Designing a minibinder against papillomavirus E6

The target was E6, a zinc-binding protein of papillomaviruses, here from the subfamily Firstpapillomavirinae. The site centered on a helix bearing several nonpolar side chains, flanked by loops and strands rich in arginine and aromatic residues.

Target sequence, which may represent one domain of the protein: MDDPEDVWKDYSFLSTCPCRFCSARLSRLDLVGFRDKKWRLIWRNGRPFAACAACVRALLFIERTTYPTVWKSIKQVEELEGKPICKIHVTCTYCGCVLGKDELLLKAWEGRSLRRVRNRWCGSCFDCNHPDPDPEAKTSGKYHAEGETSESES

Starting binder, 85 residues long: MSEEELVKKSMKQIAEDFNDFLVVRGEEPKDINSPDFDAPEEELLEKVIEEMMKIIESGKIPEVKDISVRATAYFVENVFKKILQ

Modelled complex:
């Protein structure tokens, strides 16, 4: 087997790796999404596993609903990180893809906030296009379903 | 099996899968029993699982028998998306 960190450069090998969480074979879109995130395979009993998009969405949902989250304006995020927003690693809240420069600049222009979940800044990507909570969002120590706006914190 | 026992079992399974997810993202896995593992928000995970169990008990999801990442994926794709509206 090749170096696990390099496996995402080889779609042929990646396509043989089932999802760790549902055991399903990765679809073409799953493979592209997994590679583009540059994620690692998990090795169990000498067999490699990846993660399909549906399970990634479920795990991201679990993460953002079971950990405290903090909302910061993009200006505040830039202050905290010491660099401009287009240089900050931000992932999509809903699919985990890395947000590109255009996505980040549009969010800054619109005055949107980003969500801090554990150790990552998150916002909605163009493809997911989910409404983010009000830019006046507050820190969250509570959260239930993904579909809730920042109701109790407003 | 009691609802409380099912919730605890589901929380453990999901937490174990979440640790695997952290490895996928290149993070250090955490001991599921440590105070650092999701522990500050155990009550939040319990509430999420309890809400999913209410939906299962209503009979609106015919094939889900336990709470797992796979079941959560089903909820996200088929149930919680409706709630987002």
């Amino acid at each position: 087997m090749d170096d696990p960190e390099d496996v995402w450069k080889d779609y042929s090998f990646l396509s043989t790796c089932p999802c760790r969480f549902c055991s399903a074979r990765l679809s073409r879109l799953d493979l592209v999404g997994f590679r583009d995130k540059k994620w690692r395979l998990i090795w169990r009993n000498g067999r490699p596993f990846a993660a399909c998009a549906a399970c990634v969405r479920a795990l991201l949902f679990i993460e953002r609903t079971t950990y405290p989250t903090v909302w910061k304006s993009i200006k505040q995020v830039e202050e905290l990180e010491g660099k401009p927003i287009c240089k900050i690693h931000v992932t999509c809240t809903y699919c985990g893809c890395v947000l590109g420069k255009d996505e980040l600049l549009l969010k800054a222009w619109e005055g949107r906030s980003l969500r801090r979940v554990r150790n990552r800044w998150c916002g909605s990507c163009f493809d997911c296009n989910h409404p983010d909570p009000d830019p006046e969002a507050k820190t969250s120590g509570k959260y239930h379903a993904e579909g809730e706006t920042s109701e109790s914190e407003s | 099996m009691s609802e409380e026992e099912l919730v605890k079992k589901s929380m453990k399974q999901i937490a174990e899968d979440f640790n695997d997810f952290l490895v996928v993202r290149g993070e250090e896995p955490k001991d599921i029993n440590s105070p650092d593992f999701d522990a500050p928000e155990e009550e939040l995970l319990e509430k999420v699982i309890e809400e999913m169990m209410k939906i299962i008990e209503s009979g609106k999801i015919p094939e889900v028998k336990d709470i797992s990442v796979r079941a959560t994926a089903y909820f996200v794709e088929n149930v919680f998306k409706k709630i987002l509206q």

Binder helix 1 lay against target F21, W39, I42 and the helical stretch from V56 to E63. Helix 2 and the loop before it met target T66 to P68, while helix 3 reached target R57, A58, F61 and their neighbors.

Binding was never measured, and all the structures and effects described here came from a model that predicts structure. Each mutant was made from, and compared with, the best binder up to that point, called the parent. All mutations were in the binder.

Mutant 1 combined G26A, in the loop after helix 1, with T72Q in helix 3. The glycine had grazed target R40, and the threonine had rested on target A58 and I62. The mutant was predicted to bind far worse, and no reliable complex emerged. Either a stiffer loop or a longer polar side chain against the target helix could have been responsible.

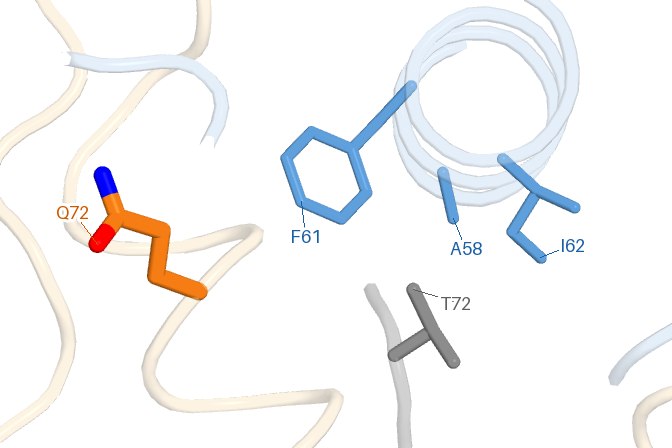
T72Q overlaid on the parent's pose, with the old side chain in gray, the new one in orange and target A58, F61 and I62 in blue. Dashes in these pictures mark polar contacts in a single prediction; some don't hold up in repeat predictions, and the text doesn't count them.

Mutant 2 carried F18L in helix 1, where the ring had lain against target E63, Y67 and R118. Computed binding went up sharply, and this mutant became the parent. In a shifted pose, leucine reached target L59 and I62, kept E63 and Y67, and made a backbone hydrogen bond to R118. Binder F21 and V24 also gained contacts, although binder E27 lost its links to target R118 and N119. The smaller, branched side chain probably let helix 1 settle onto the nonpolar face of the target helix.

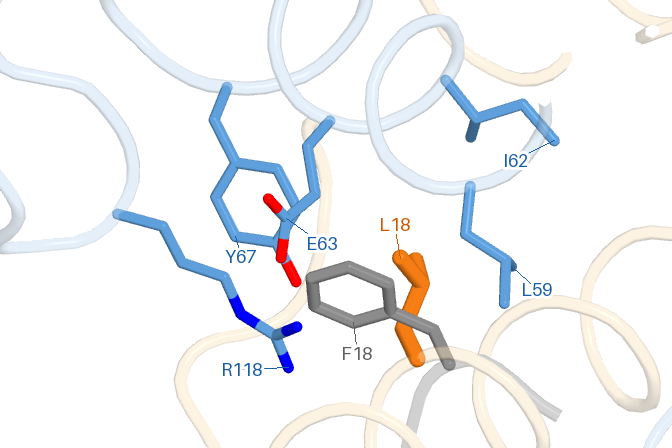
F18L with target L59, I62, E63, Y67 and R118.

Mutant 3 paired L18F with V48I in helix 2. The leucine had contacted target L59, I62, E63, Y67 and R118, while the valine had only brushed target F61, T65 and T66. It scored far below the parent. The pose moved, the restored ring missed target L59 and I62, and the isoleucine found no lasting partner. Given mutant 2, the reversal at position 18 was the likely cause.

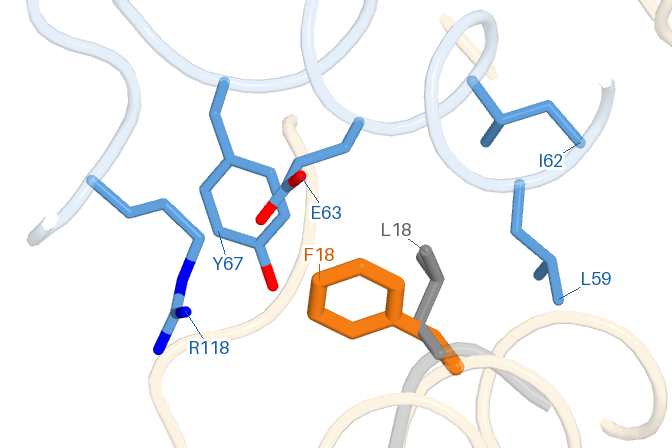
L18F with target L59, I62, E63, Y67 and R118.

Mutant 4 carried F21L in helix 1, replacing a ring that had covered target V56, L59, L60 and E63. Computed binding was essentially unchanged, and the parent was kept. Leucine retained only target L59, which binder D17 now touched as well. A smaller nonpolar residue apparently sufficed here, despite its narrower reach.

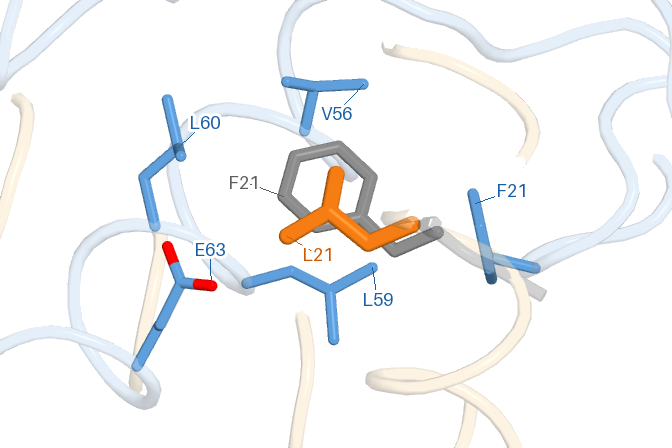
Binder mutation F21L with target F21, V56, L59, L60 and E63.

Mutant 5 combined the loop mutation E27M with R70E in helix 3. Binder E27 had formed a salt bridge with target R120, and binder R70 had lacked a regular partner. The pair scored about level with the parent and was not carried forward. Methionine lay against target R120, and the new glutamate touched target C22. The salt bridge seemed dispensable, though the two mutations could have offset each other.

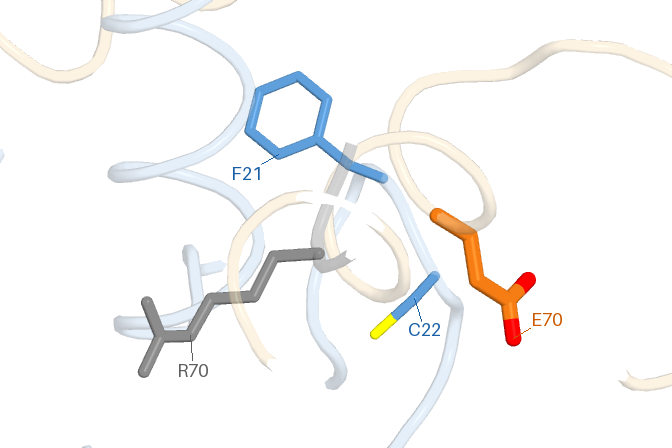
R70E near target F21 and C22, with the parent overlaid on the mutant's pose.

Mutant 6 joined L18N to I67L in helix 3. Binder L18 had sat among target L59, I62, E63 and Y67, whereas binder I67 had made no persistent contact. The mutations were predicted to impair binding severely. Asparagine only skimmed the site, and binder L67 remained unengaged. A short polar amide probably suited this nonpolar patch poorly, but I67L may also have contributed.

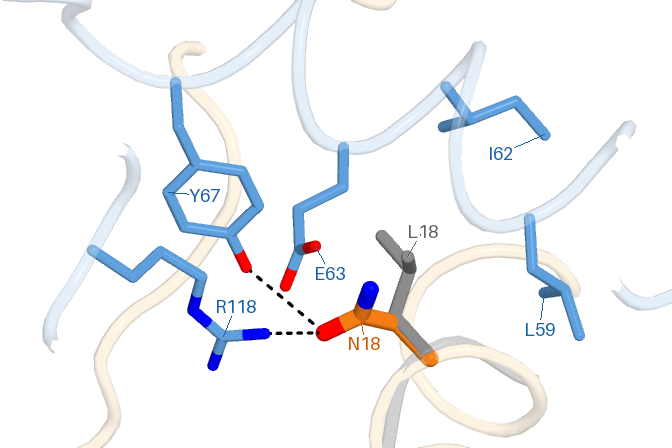
L18N with target L59, I62, E63, Y67 and R118.

Mutant 7 carried R25E in helix 1 and L45V in helix 2. The arginine had formed a salt bridge with target E63 while lying near the like charges of target R118 and R120, and the leucine had touched target T66. Computed binding fell steeply, leaving no dependable pose. Glutamate might have suited the nearby arginines, but it would also have faced acidic target E63. That repulsion, the shorter reach of valine, or both could explain the loss.

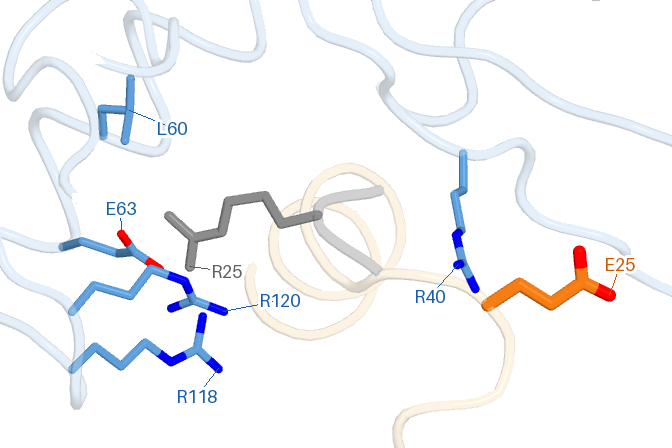
R25E overlaid on the parent's pose, with target R40, L60, E63, R118 and R120.

Mutant 8 carried V24D in helix 1. The valine had nestled among target F21, W39, I42 and A51, with its backbone hydrogen-bonded to that of target R40. This mutation was predicted to destabilize the complex greatly, and the binder could not be placed with confidence. Burying a carboxylate in a nonpolar pocket strips it of water without offering a countercharge, which was the likely penalty.

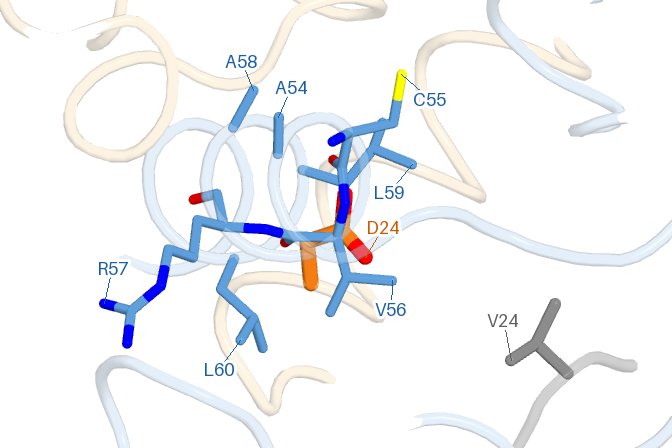
V24D overlaid on the parent's pose, with target residues A54 to L60.

Mutant 9 combined F21N and V23D in helix 1. The phenylalanine had contacted target V56, L59, L60 and E63, and the valine had leaned on target I42. It was predicted to bind much worse, with no credible arrangement of the two chains. Both mutations put polar groups against largely nonpolar surface, so either might have done the damage.

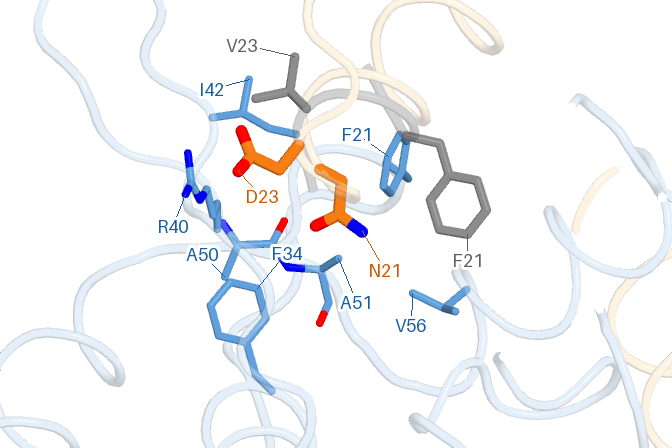
Binder mutations F21N and V23D overlaid on the parent's pose, with target residues including F21, F34, I42 and V56.

Mutant 10 paired L22Q in helix 1 with the loop mutation D66L. The leucine had lain along target R118, while the aspartate had held no stable contact. The mutant scored far below the parent, and its pose was uncertain. Leucine can shield the hydrocarbon stem of an arginine, and glutamine may have done so less well, but D66L could not be excluded as the cause.

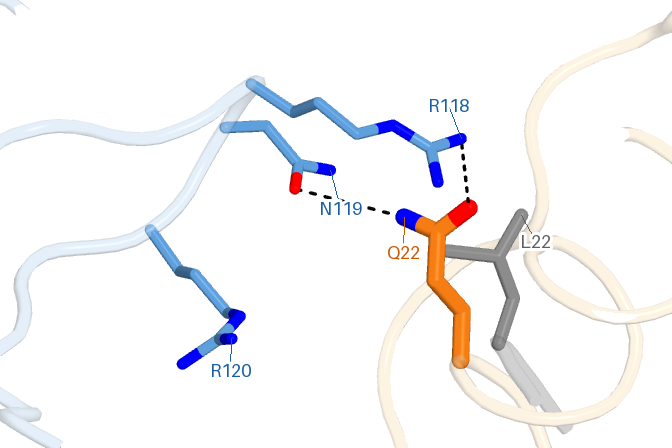
L22Q with target R118, N119 and R120.

Mutant 11 carried N19S and D20H in helix 1. The asparagine had only grazed target R118, but the aspartate had made salt bridges with target R20 and R44 and touched target F21 and I42. Computed binding went down drastically, and no trustworthy pose remained. Loss of the negative charge between two arginines was the most plausible reason, although neither mutation was tested alone.

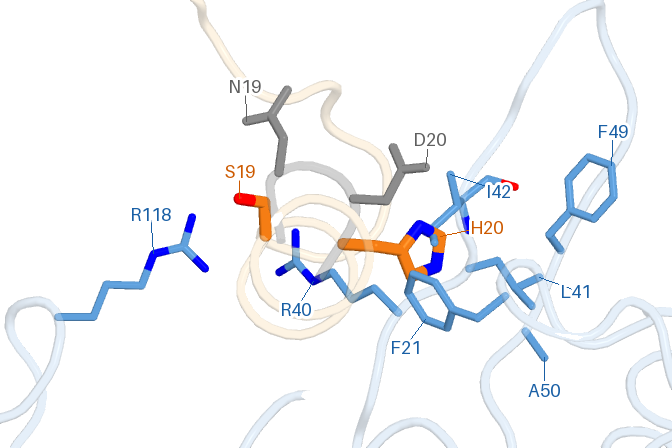
D20H and N19S overlaid on the parent's pose, with target residues including F21, R40, I42 and R118.

Mutant 12 introduced L44T and L45N in helix 2, where both leucines had rested on target T66. Together they were predicted to impair binding greatly. Neither replacement held on to the target. The binder shifted so that its K47 met target T65, and its E51 met target F61 and formed a salt bridge with R64. These gains apparently could not replace the leucines, which may also have supported the binder's own fold.

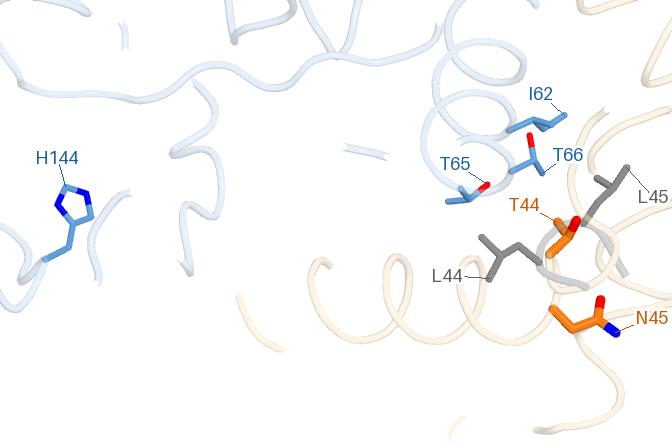
L44T and L45N with target I62, T65, T66 and H144.

Mutant 13 carried L18Y, replacing the leucine that had touched target L59, I62, E63, Y67 and R118. It was predicted to bind far worse. In a shifted pose, tyrosine hydrogen-bonded to target E63 and R118 but missed L59 and I62, and binder V24 lost part of its pocket. New salt bridges from binder E27 and D38 to target R118 did not compensate. As with phenylalanine, a ring here probably kept helix 1 from seating closely.

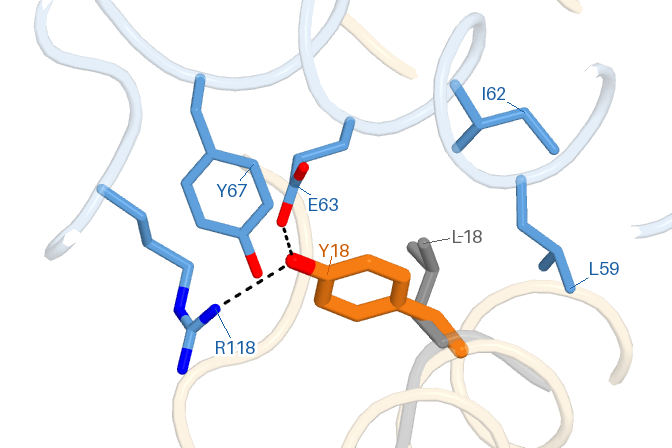
L18Y with target L59, I62, E63, Y67 and R118.

Mutant 14 combined F37E and A39L in the loop before helix 2. The phenylalanine had lightly touched target R118, and the alanine target Y67. It scored below the parent. Glutamate found no steady partner, and leucine still only brushed target Y67. As the pose moved, binder F21 and R25 gained target W39, while binder V24 lost target A51 and binder D38 lost target Y67. These mixed changes gave no clear explanation.

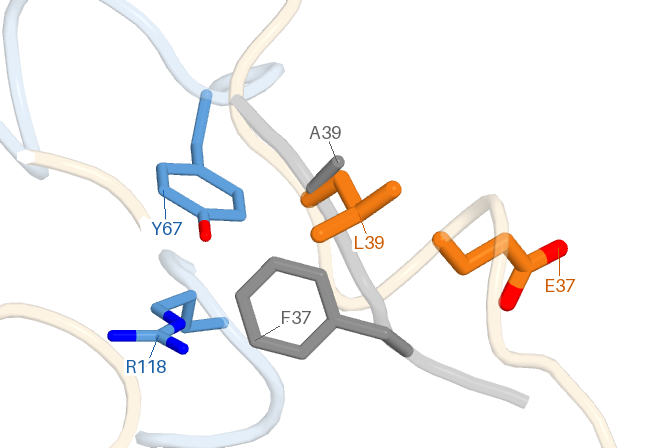
A39L and F37E with target Y67 and R118.

Mutant 15 carried G26W, at the glycine just beyond helix 1 that had made glancing contact with target R40. The mutation was predicted to destabilize the complex severely, and no reliable pose was found. Glycine can adopt backbone angles that are costly for other residues, and the turn out of the helix may have required them.

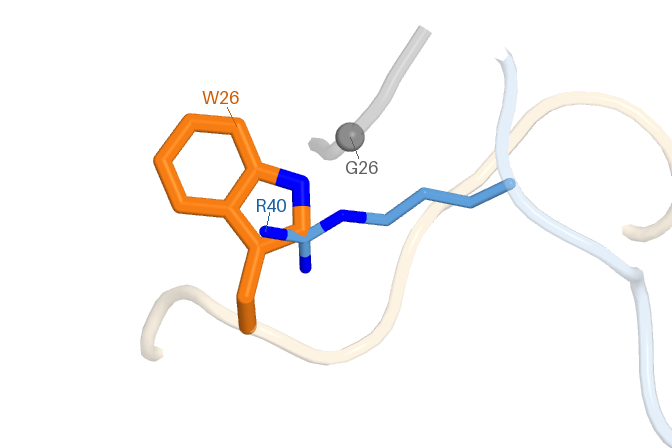
G26W overlaid on the parent's pose, beside target R40.

Mutant 16 paired the loop mutation P40V with I67L. The proline had lain against target Y67, and the isoleucine had lacked a consistent contact. Computed binding dropped sharply. Valine still reached target Y67 and binder L67 still had no partner, but the pose shifted and binder D38 no longer packed against that tyrosine. Proline may have held the loop in shape, yet I67L, shared with mutant 6, remained a possible cause.

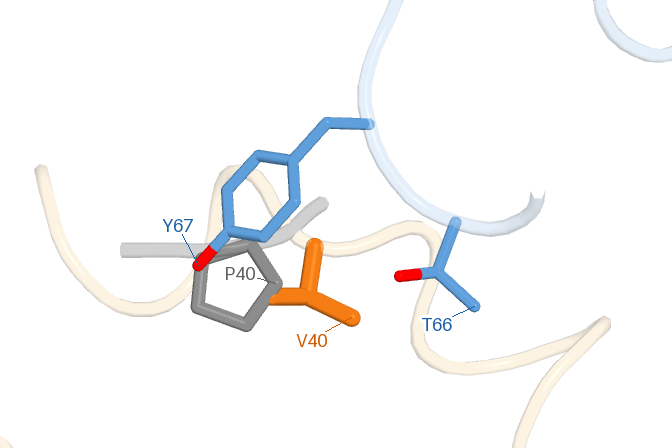
P40V with target T66 and Y67.

Mutant 17 carried G26E, at the glycine that had brushed target R40. It scored far below the parent and yielded no convincing complex, despite the opposite charge nearby. Alanine (alongside T72Q), tryptophan and glutamate had now all fared alike, which suggested a need for glycine's backbone freedom or its lack of a side chain.

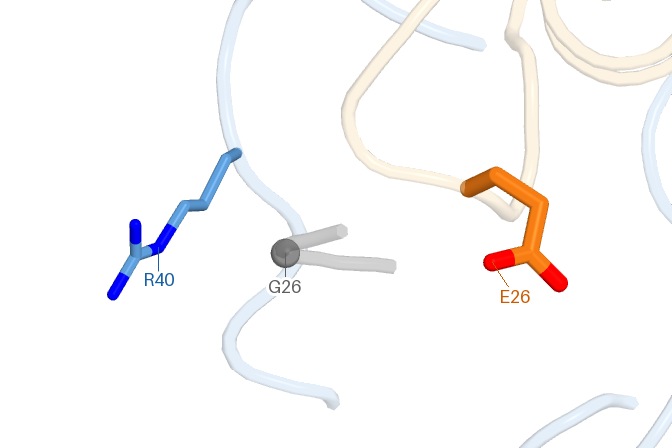
G26E overlaid on the parent's pose, beside target R40.

Mutant 18 carried K82Q near the end of helix 3, where the lysine had made only marginal contact with target R20 and F21. Predicted binding stayed about the same, and the parent was retained. Glutamine made no lasting contact, so the lysine had probably contributed little.

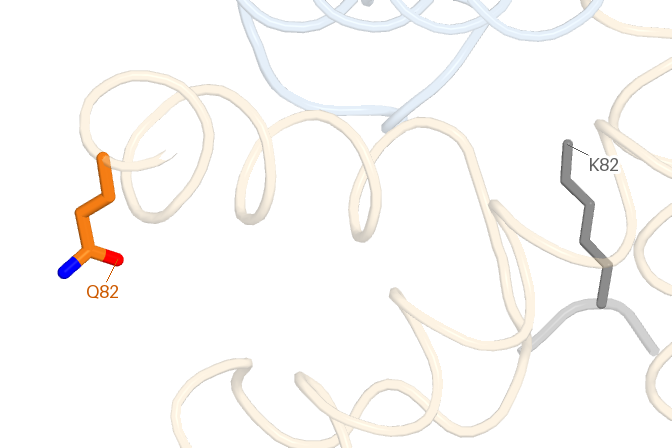
K82Q, with the parent overlaid on the mutant's pose and no target residue close enough to draw.

Mutant 19 combined V23I in helix 1 with S68D in helix 3. The valine had rested on target I42, and the serine had just reached target F61. It was predicted to bind far better and became the parent. Isoleucine kept target I42, while aspartate lay against target R57 and F61 and formed salt bridges with R57 and R64. Binder F75 gained target F21 and C55, and binder D38 paired with target R118, although binder L18 lost target E63. The new charge pairs plausibly anchored helix 3, but the contributions of the two mutations were not separated.

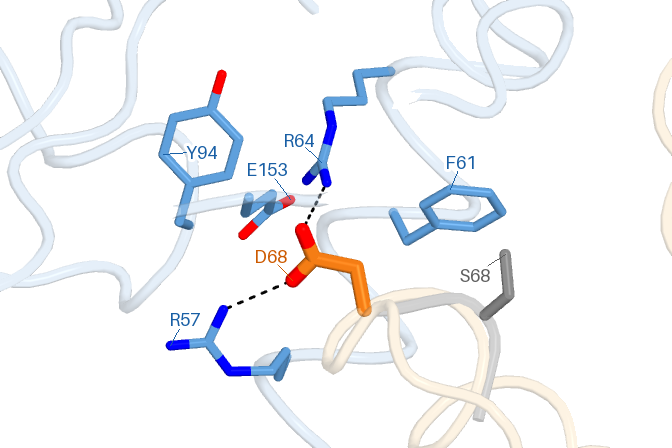
S68D with target R57, F61, R64, Y94 and E153, with the parent overlaid on the mutant's pose.

The best design overall was mutant 19, which carried F18L, V23I and S68D. It scored far above the starting binder, and its interface was predicted with confidence.

Final sequence: MSEEELVKKSMKQIAEDLNDFLIVRGEEPKDINSPDFDAPEEELLEKVIEEMMKIIESGKIPEVKDIDVRATAYFVENVFKKILQ

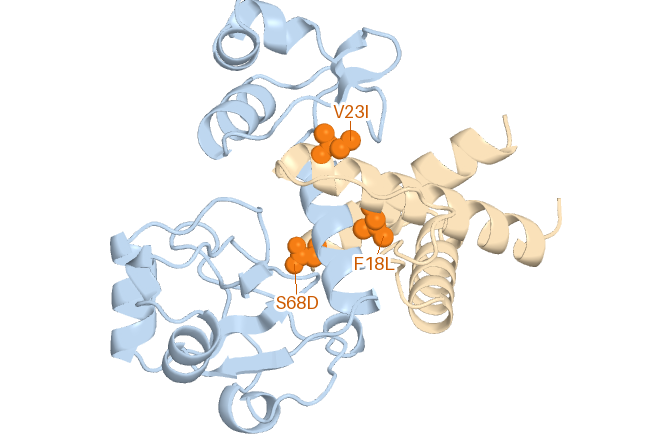
The final complex, with the target in pale blue, the binder in pale orange and side chains that differ from the start as orange spheres.

For this target, the predictions favored a nonpolar center bordered by acidic residues facing arginines. On binder helix 1, that meant leucine at 18 against target L59 and I62, valine at 24 in the pocket around target W39 and I42, and valine or isoleucine at 23. Either phenylalanine or leucine served at binder position 21. Aspartate at 20 faced target R20 and R44, and aspartate at 68 faced target R57 and R64, with binder T72 and F75 lying along the target helix. The favored design also kept binder L22, R25, P40, L44 and L45, although the evidence for these came only from double mutants.

The predictions disfavored aromatic rings at binder position 18, a negative charge at 24 and every tested replacement of G26. Mutants that put polar side chains in place of the well-packed nonpolar ones consistently scored lower, even when they gained salt bridges elsewhere.